Q: An isoleucine on a target helix stands out at this site, ringed by binder side chains. The target is NADH dehydrogenase [ubiquinone] 1 alpha subcomplex assembly factor 3, and the binder is a 65-residue minibinder.

Target sequence: MCFYSSNNRCNTMEFNQQEADYNSIISVKEYHVKLTHIQLKIPCFISCSYYCEININHLNDINKISLFPLSNQDSINLLIIGTGLTHKFLHPKQQIAIRQMGINTEIMNNKSACRSFNLLLSDARSVGLLLL

Starting binder: SEASIRLLREYIADYSARIEVLERAIAAGRPSDLGLTEEQAARQLEIAREGYRGLRRLLQEELNQ

The two are predicted to dock like this:
């Protein structure tokens, strides 16, 4: 699981999957996303070799501190943020703070986010996907 | 803010526990107890240590605000 769940969803003593193959998105629904070998509840974070269910439920909770443990796993430089069904914007201060970590952000709906992630992942980009 | 400091301390504690578990398994020659190969455990330990150091820096920055 992952570090950022409340006590019930992620466990600090679990070590998430690490493998050579990429974490490609097979399908996405309103409350879950399916990878090749696992299904995750949304909200979640996915990168090349790492995934976890997270406690970040709102775009406003995305900042340097909440992202640090997620971005630490695969050293991402682009974060694609799926905002569910509603279009939302990161505050400019949030974007600046995240940029200071060396991470660009792009915001879109969840279906577009998963498609973009798959395309960039196949291009060997250092990309992370955050589904809200 | 106090909420940020509380969250950072929680993350730091989690990383410390993860490092300790990995260090003990590696030292005992039994990373397979964690479902990891020796190479995977070494990689996980390096990631956790780097993350721990980064979180400590973030905490210091928050305390200096």
């Amino acid at each position: 699981m992952c570090f950022y769940s409340s006590n019930n969803r992620c466990n600090t003593m679990e070590f998430n999957q690490q493998e050579a193959d990429y974490n490609s998105i097979i399908s996405v629904k309103e409350y879950h996303v399916k990878l090749t070998h696992i299904q995750l509840k949304i909200p979640c974070f996915i990168s090349c070799s790492y995934y976890c269910e997270i406690n970040i439920n709102h775009l406003n909770d995305i900042n340097k501190i909440s992202l640090f443990p997620l971005s630490n796993q695969d050293s991402i430089n682009l974060l694609i943020i799926g905002t569910g069904l509603t279009h939302k914007f990161l505050h400019p201060k949030q974007q600046i703070a995240i940029r200071q970590m060396g991470i660009n952000t792009e915001i879109m709906n969840n279906k577009s986010a998963c498609r973009s992630f798959n395309l960039l992942l196949s291009d060997a980009r250092s990309v992370g996907l955050l589904l809200l | 803010s106090e909420a940020s400091i509380r969250l950072l301390r929680e993350y730091i504690a989690d990383y410390s526990a993860r490092i300790e578990v990995l260090e003990r398994a590696i030292a005992a020659g039994r990373p397979s107890d964690l479902g990891l190969t020796e190479e995977q455990a070494a990689r996980q330990l390096e990631i956790a240590r780097e993350g721990y150091r980064g979180l400590r820096r973030l905490l210091q920055e928050e305390l200096n605000q």

How are the designs judged?

A: All structures and effects on binding come from a computational model's assessment of the interface, not from measurement. Each design is compared with the baseline, the best one so far.

Q: What does R18Q, in the binder's first helix, do?

A: It is predicted to destabilize the complex. Arg18 hydrogen-bonds to the backbone of target Glu14 and lies against target Phe15, whereas the glutamine design cannot be placed reliably. The shorter, neutral side chain may fail to span that gap.

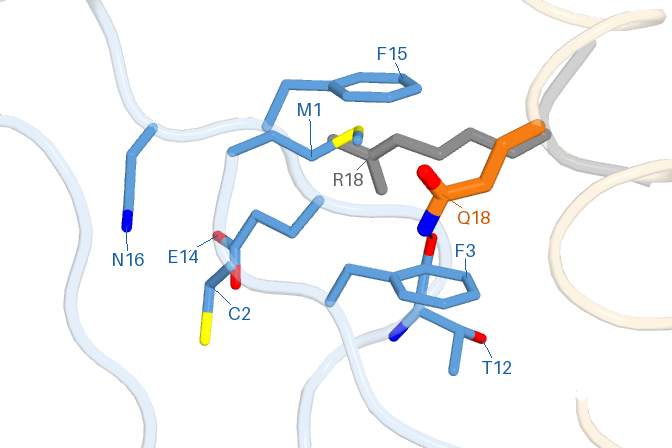
R18Q, with the old side chain in gray, the new one in orange, and target residues including Phe3, Glu14 and Phe15 in blue. In every panel, a dashed line is a polar contact in that particular model; a bond that most other predictions lack is treated as absent in the text.

Q: And E10Q, on the same helix?

A: This is a better predicted binder and becomes the baseline. The substitution removes a negative charge, but neither side chain touches the target consistently, so the contacts do not explain the gain.

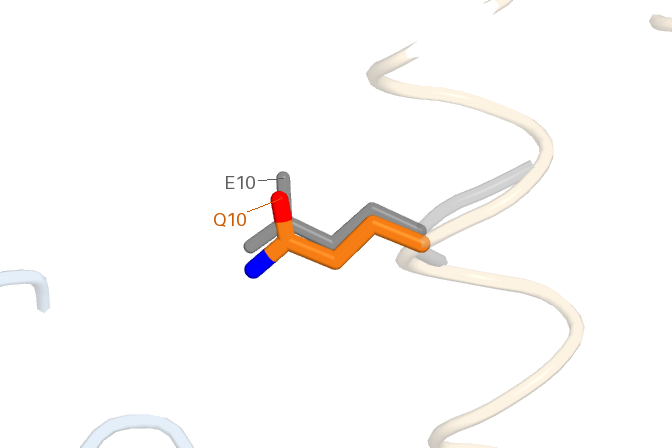
E10Q, with no target residue near enough to draw.

Q: What about combining R18Y, L34F in the loop and E61W in the second helix?

A: Together they are predicted to destabilize the complex greatly. In the baseline, Arg18 rests on target Phe3 and Phe15, Leu34 also meets Phe15, and Glu61 forms a salt bridge with target Lys64. The new design has no dependable placement. Aromatic bulk or the lost charge pair could be responsible.

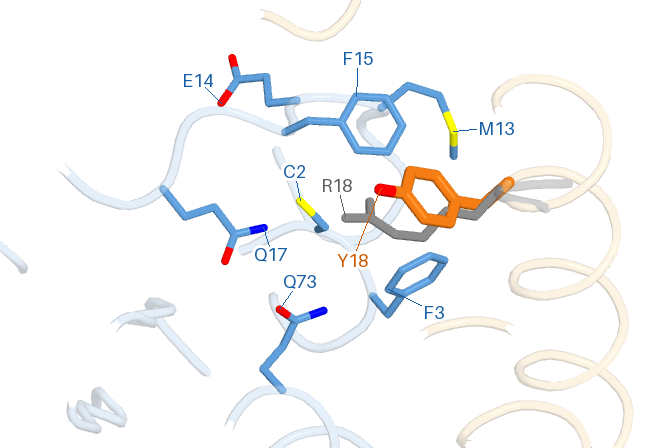
R18Y laid onto the earlier pose, near target Phe3, Glu14 and Phe15.

Q: How does L22G, in the first helix, fare?

A: Predicted binding is about the same, so the baseline stays. Glycine gives up Leu22's contact with target Phe15, and the binder shifts, parting its Arg18 from target Phe3 and Phe15 and its Val21 from target Met13. That packing appears dispensable here.

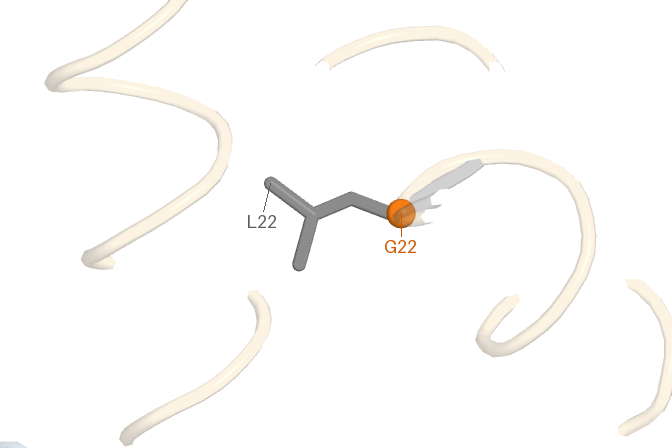
L22G, with the old binder laid onto the new pose and no target residue in drawing range.

Q: What happens with R18G, L55K and E62Q together?

A: The result is a far poorer predicted binder, with no clear way to dock. Glycine removes the Arg18 side chain, lysine puts a charge where Leu55 meets target Phe68, and glutamine neutralizes Glu62 beside target Ile65. Any of these could contribute.

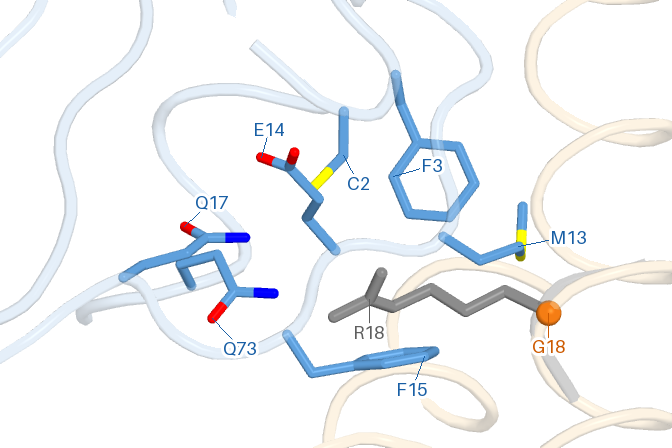
R18G superimposed on the earlier pose, near target Phe3, Glu14 and Phe15.

Q: And E62K alone, near the end of the second helix?

A: It is predicted to destabilize the complex severely. Glu62 lies against target Ile65, and with lysine the binder's position becomes uncertain. Target Lys64 is next to that isoleucine, so charge repulsion is one possible cause.

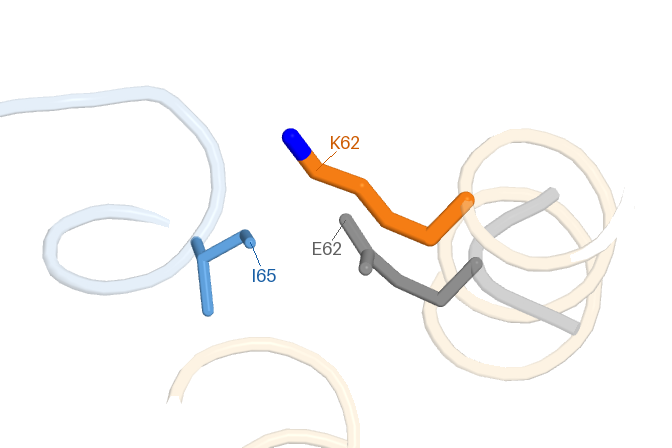
E62K beside target Ile65.

Q: What comes of Y11L, in the first helix?

A: A much poorer predicted binder. Tyr11 covers target Ile65 and Pro69, while the leucine design finds no convincing fit. Leucine is hydrophobic too, so the ring's reach and flat face probably matter.

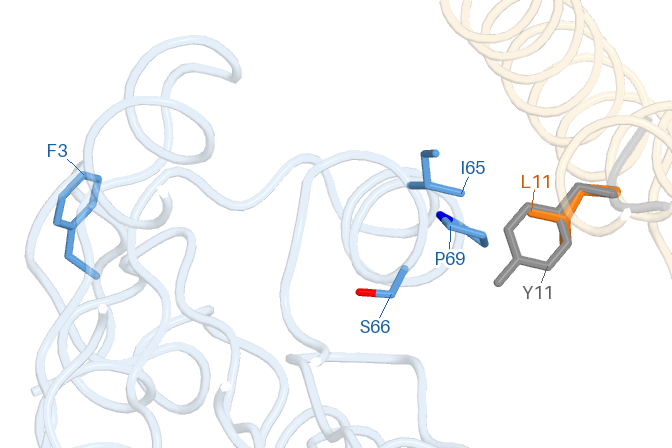
Y11L with target Phe3, Ile65, Ser66 and Pro69.

Q: How about L55M, in the second helix?

A: This substitution is predicted to destabilize the complex. Leu55 sits against target Phe68, but the methionine design is too uncertain to assign contacts. In this background, branched leucine may fit the ring better than a more flexible chain.

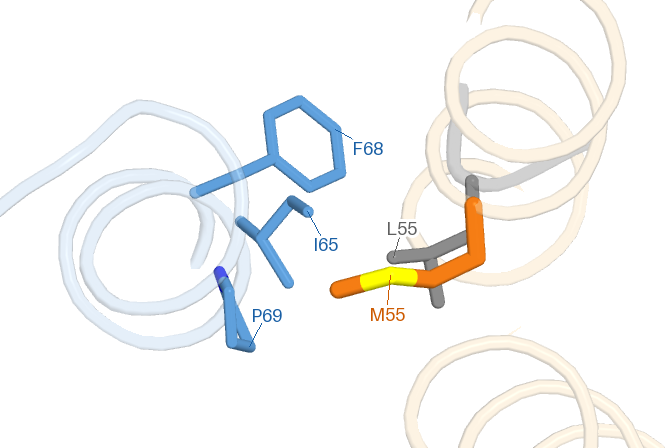
L55M with target Ile65, Phe68 and Pro69.

Q: What do L7A, D14T and V21M do along the first helix?

A: They make a far poorer predicted binder, whose placement is unresolved. In the baseline, Leu7 touches target Ile65, Asp14 meets target Phe3, and Val21 reaches target Met13 and Phe15. Trimming Leu7 may cost hydrophobic packing, though the substitutions cannot be judged separately.

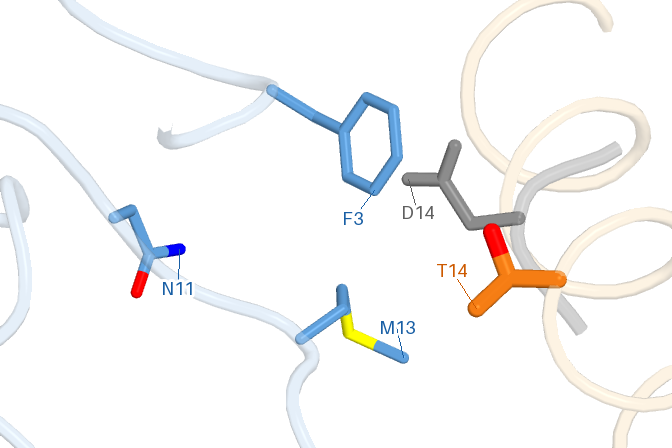
D14T near target Phe3, Asn11 and Met13.

Q: What is the effect of R18M?

A: It gives a poorer predicted binder. Methionine keeps target Phe15 and trades Phe3 for Met1. The backbone of binder Ile47 gains a hydrogen bond to target Asn72, but binder Tyr15 loses its hydrogen bond and packing there, and binder Leu34 leaves Phe15. Those losses may outweigh the gain.

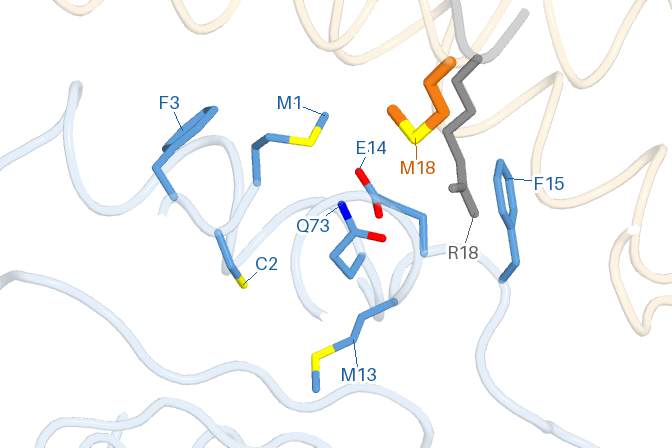
R18M among target residues including Met1, Phe3 and Phe15.

Q: And L58D, in the second helix?

A: It is predicted to destabilize the complex strongly. Leu58 lies across target Lys64 and Phe68, and no trustworthy pose emerges with aspartate. Although an acid could pair with lysine, a short, charged side chain probably makes a poor cover for the phenyl ring.

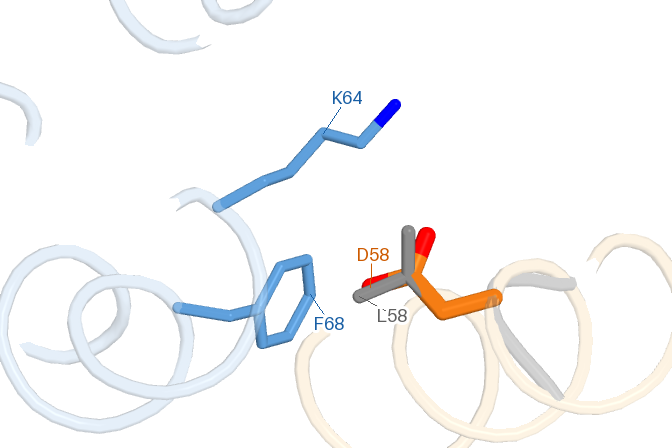
L58D laid onto the earlier pose, with target Lys64 and Phe68.

Q: What does L8A do in the first helix?

A: It yields a far better predicted binder and joins E10Q in the baseline. Ala8 still touches target Ile65, as leucine does, but the binder shifts and its Leu7 reaches target Ser66. Binder Tyr15 and Leu36 stop packing against target Asn72 and Phe15, respectively. The smaller side chain may let the helix settle more comfortably around Ile65.

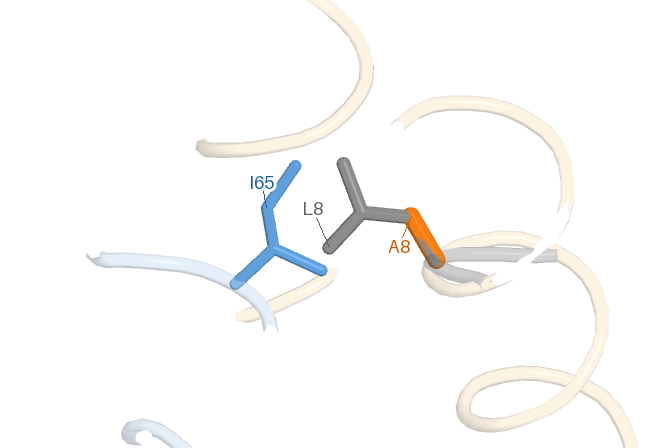
L8A beside target Ile65, with the old binder laid onto the new pose.

Q: How does Y15Q, further along that helix, compare?

A: It is a much poorer predicted binder. Tyr15 touches target Phe3 and hydrogen-bonds to target Asn72, while glutamine holds no lasting contact. The binder moves, its Ile47 leaving target Asn72 and Gln73 as its Leu36 regains target Phe15. Glutamine can form hydrogen bonds, but seemingly lacks the shape to bridge these regions.

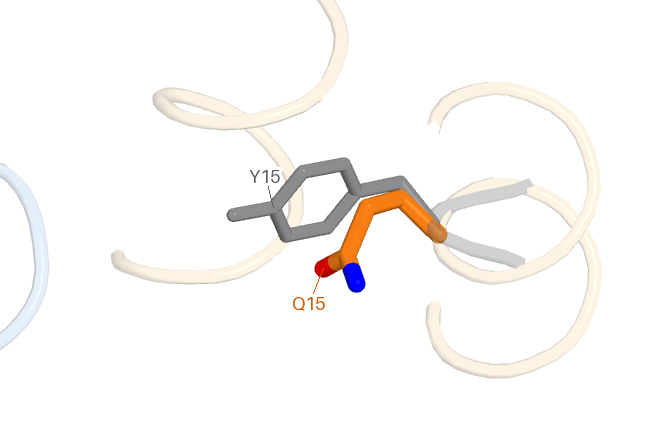
Y15Q, with the old binder laid onto the new pose and no target residue close enough to show.

Q: What about L55F?

A: Phenylalanine is predicted to destabilize the complex greatly. Leucine's contact with target Phe68 gives way to an uncertain arrangement. Aromatic rings can pair well, but this one may be too bulky and rigid for the space.

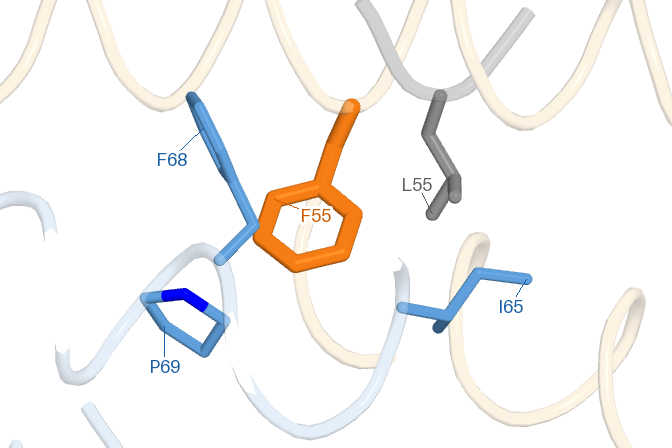
L55F with target Ile65, Phe68 and Pro69.

Q: And D14E together with Q40V and L55M, both in the second helix?

A: The combination is predicted to stabilize the complex and becomes the baseline. In a shifted pose, Met55 spans target Ile65, Phe68 and Pro69, where leucine meets only Phe68. Binder Glu14 loses aspartate's contact with target Phe3, Val40 grazes target Asn8 where Gln40 meets target Glu14, and binder Tyr15 loses its hydrogen bond to target Asn72. Methionine's wider coverage may help, but L55M alone is unfavorable in the earlier baseline, so any benefit may depend on L8A or the accompanying substitutions.

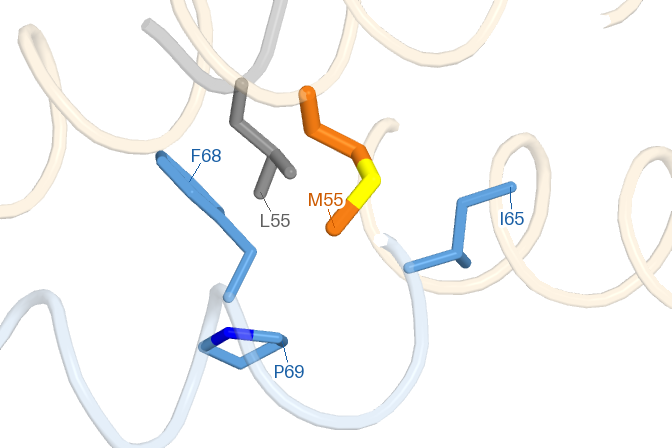
L55M in the combined design, with target Ile65, Phe68 and Pro69.

Q: What does L22A do?

A: It leaves predicted stability essentially unchanged and is not carried forward. Leu22 touches target Phe3, whereas alanine touches target Phe15. Binder Arg18 exchanges its Phe3 packing for a hydrogen bond to the backbone of target Glu14. As with glycine, a large side chain seems unnecessary here.

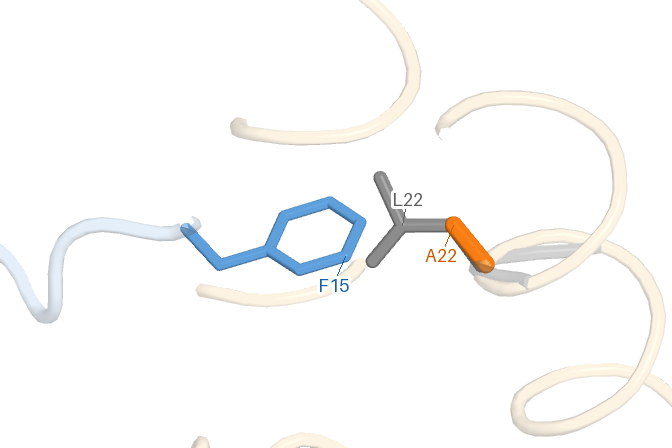
L22A near target Phe15, with the old binder laid onto the new pose.

Q: Which design is best overall?

A: The one carrying L8A, E10Q, D14E, Q40V and L55M. It is a far better predicted binder than the start, with a confidently modelled interface.

Final binder: SEASIRLARQYIAEYSARIEVLERAIAAGRPSDLGLTEEVAARQLEIAREGYRGMRRLLQEELNQ

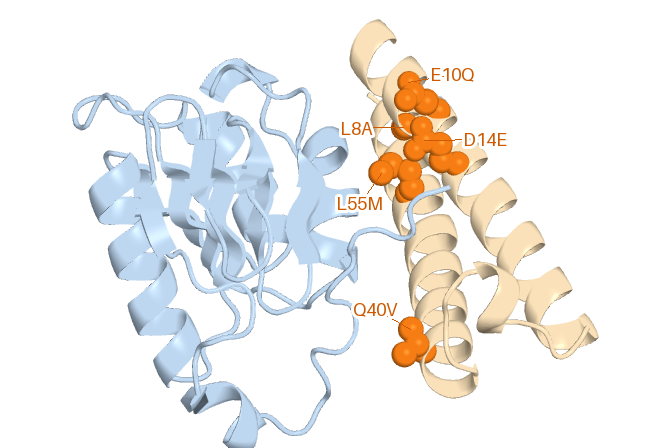
The whole final complex, with the target pale blue, the binder pale orange and side chains that differ from the start as orange spheres.

Q: So what does this target want from a binder?

A: The predictions favor a closely fitted, mostly hydrophobic cover over target Ile65, Phe68 and Pro69. The binder's first helix supplies Leu7, a small alanine at position 8 and an aromatic Tyr11. Its second helix supplies Leu58 and a nonaromatic hydrophobic residue at 55, leucine or methionine depending on the background.

At the edges, they favor acidic Glu61 and Glu62 near target Lys64 and Ile65, Ile47 against target Asn72 and Gln73, and a long Arg18 by target Met1 and Phe3. Binder Tyr15 looks worth keeping, although it has no steady contact in the final pose, while position 22 tolerates small residues. The predictions argue against leucine at binder positions 8 or 11, glutamine at 15, glutamine or methionine at 18, phenylalanine at 55, aspartate at 58 and lysine at 62.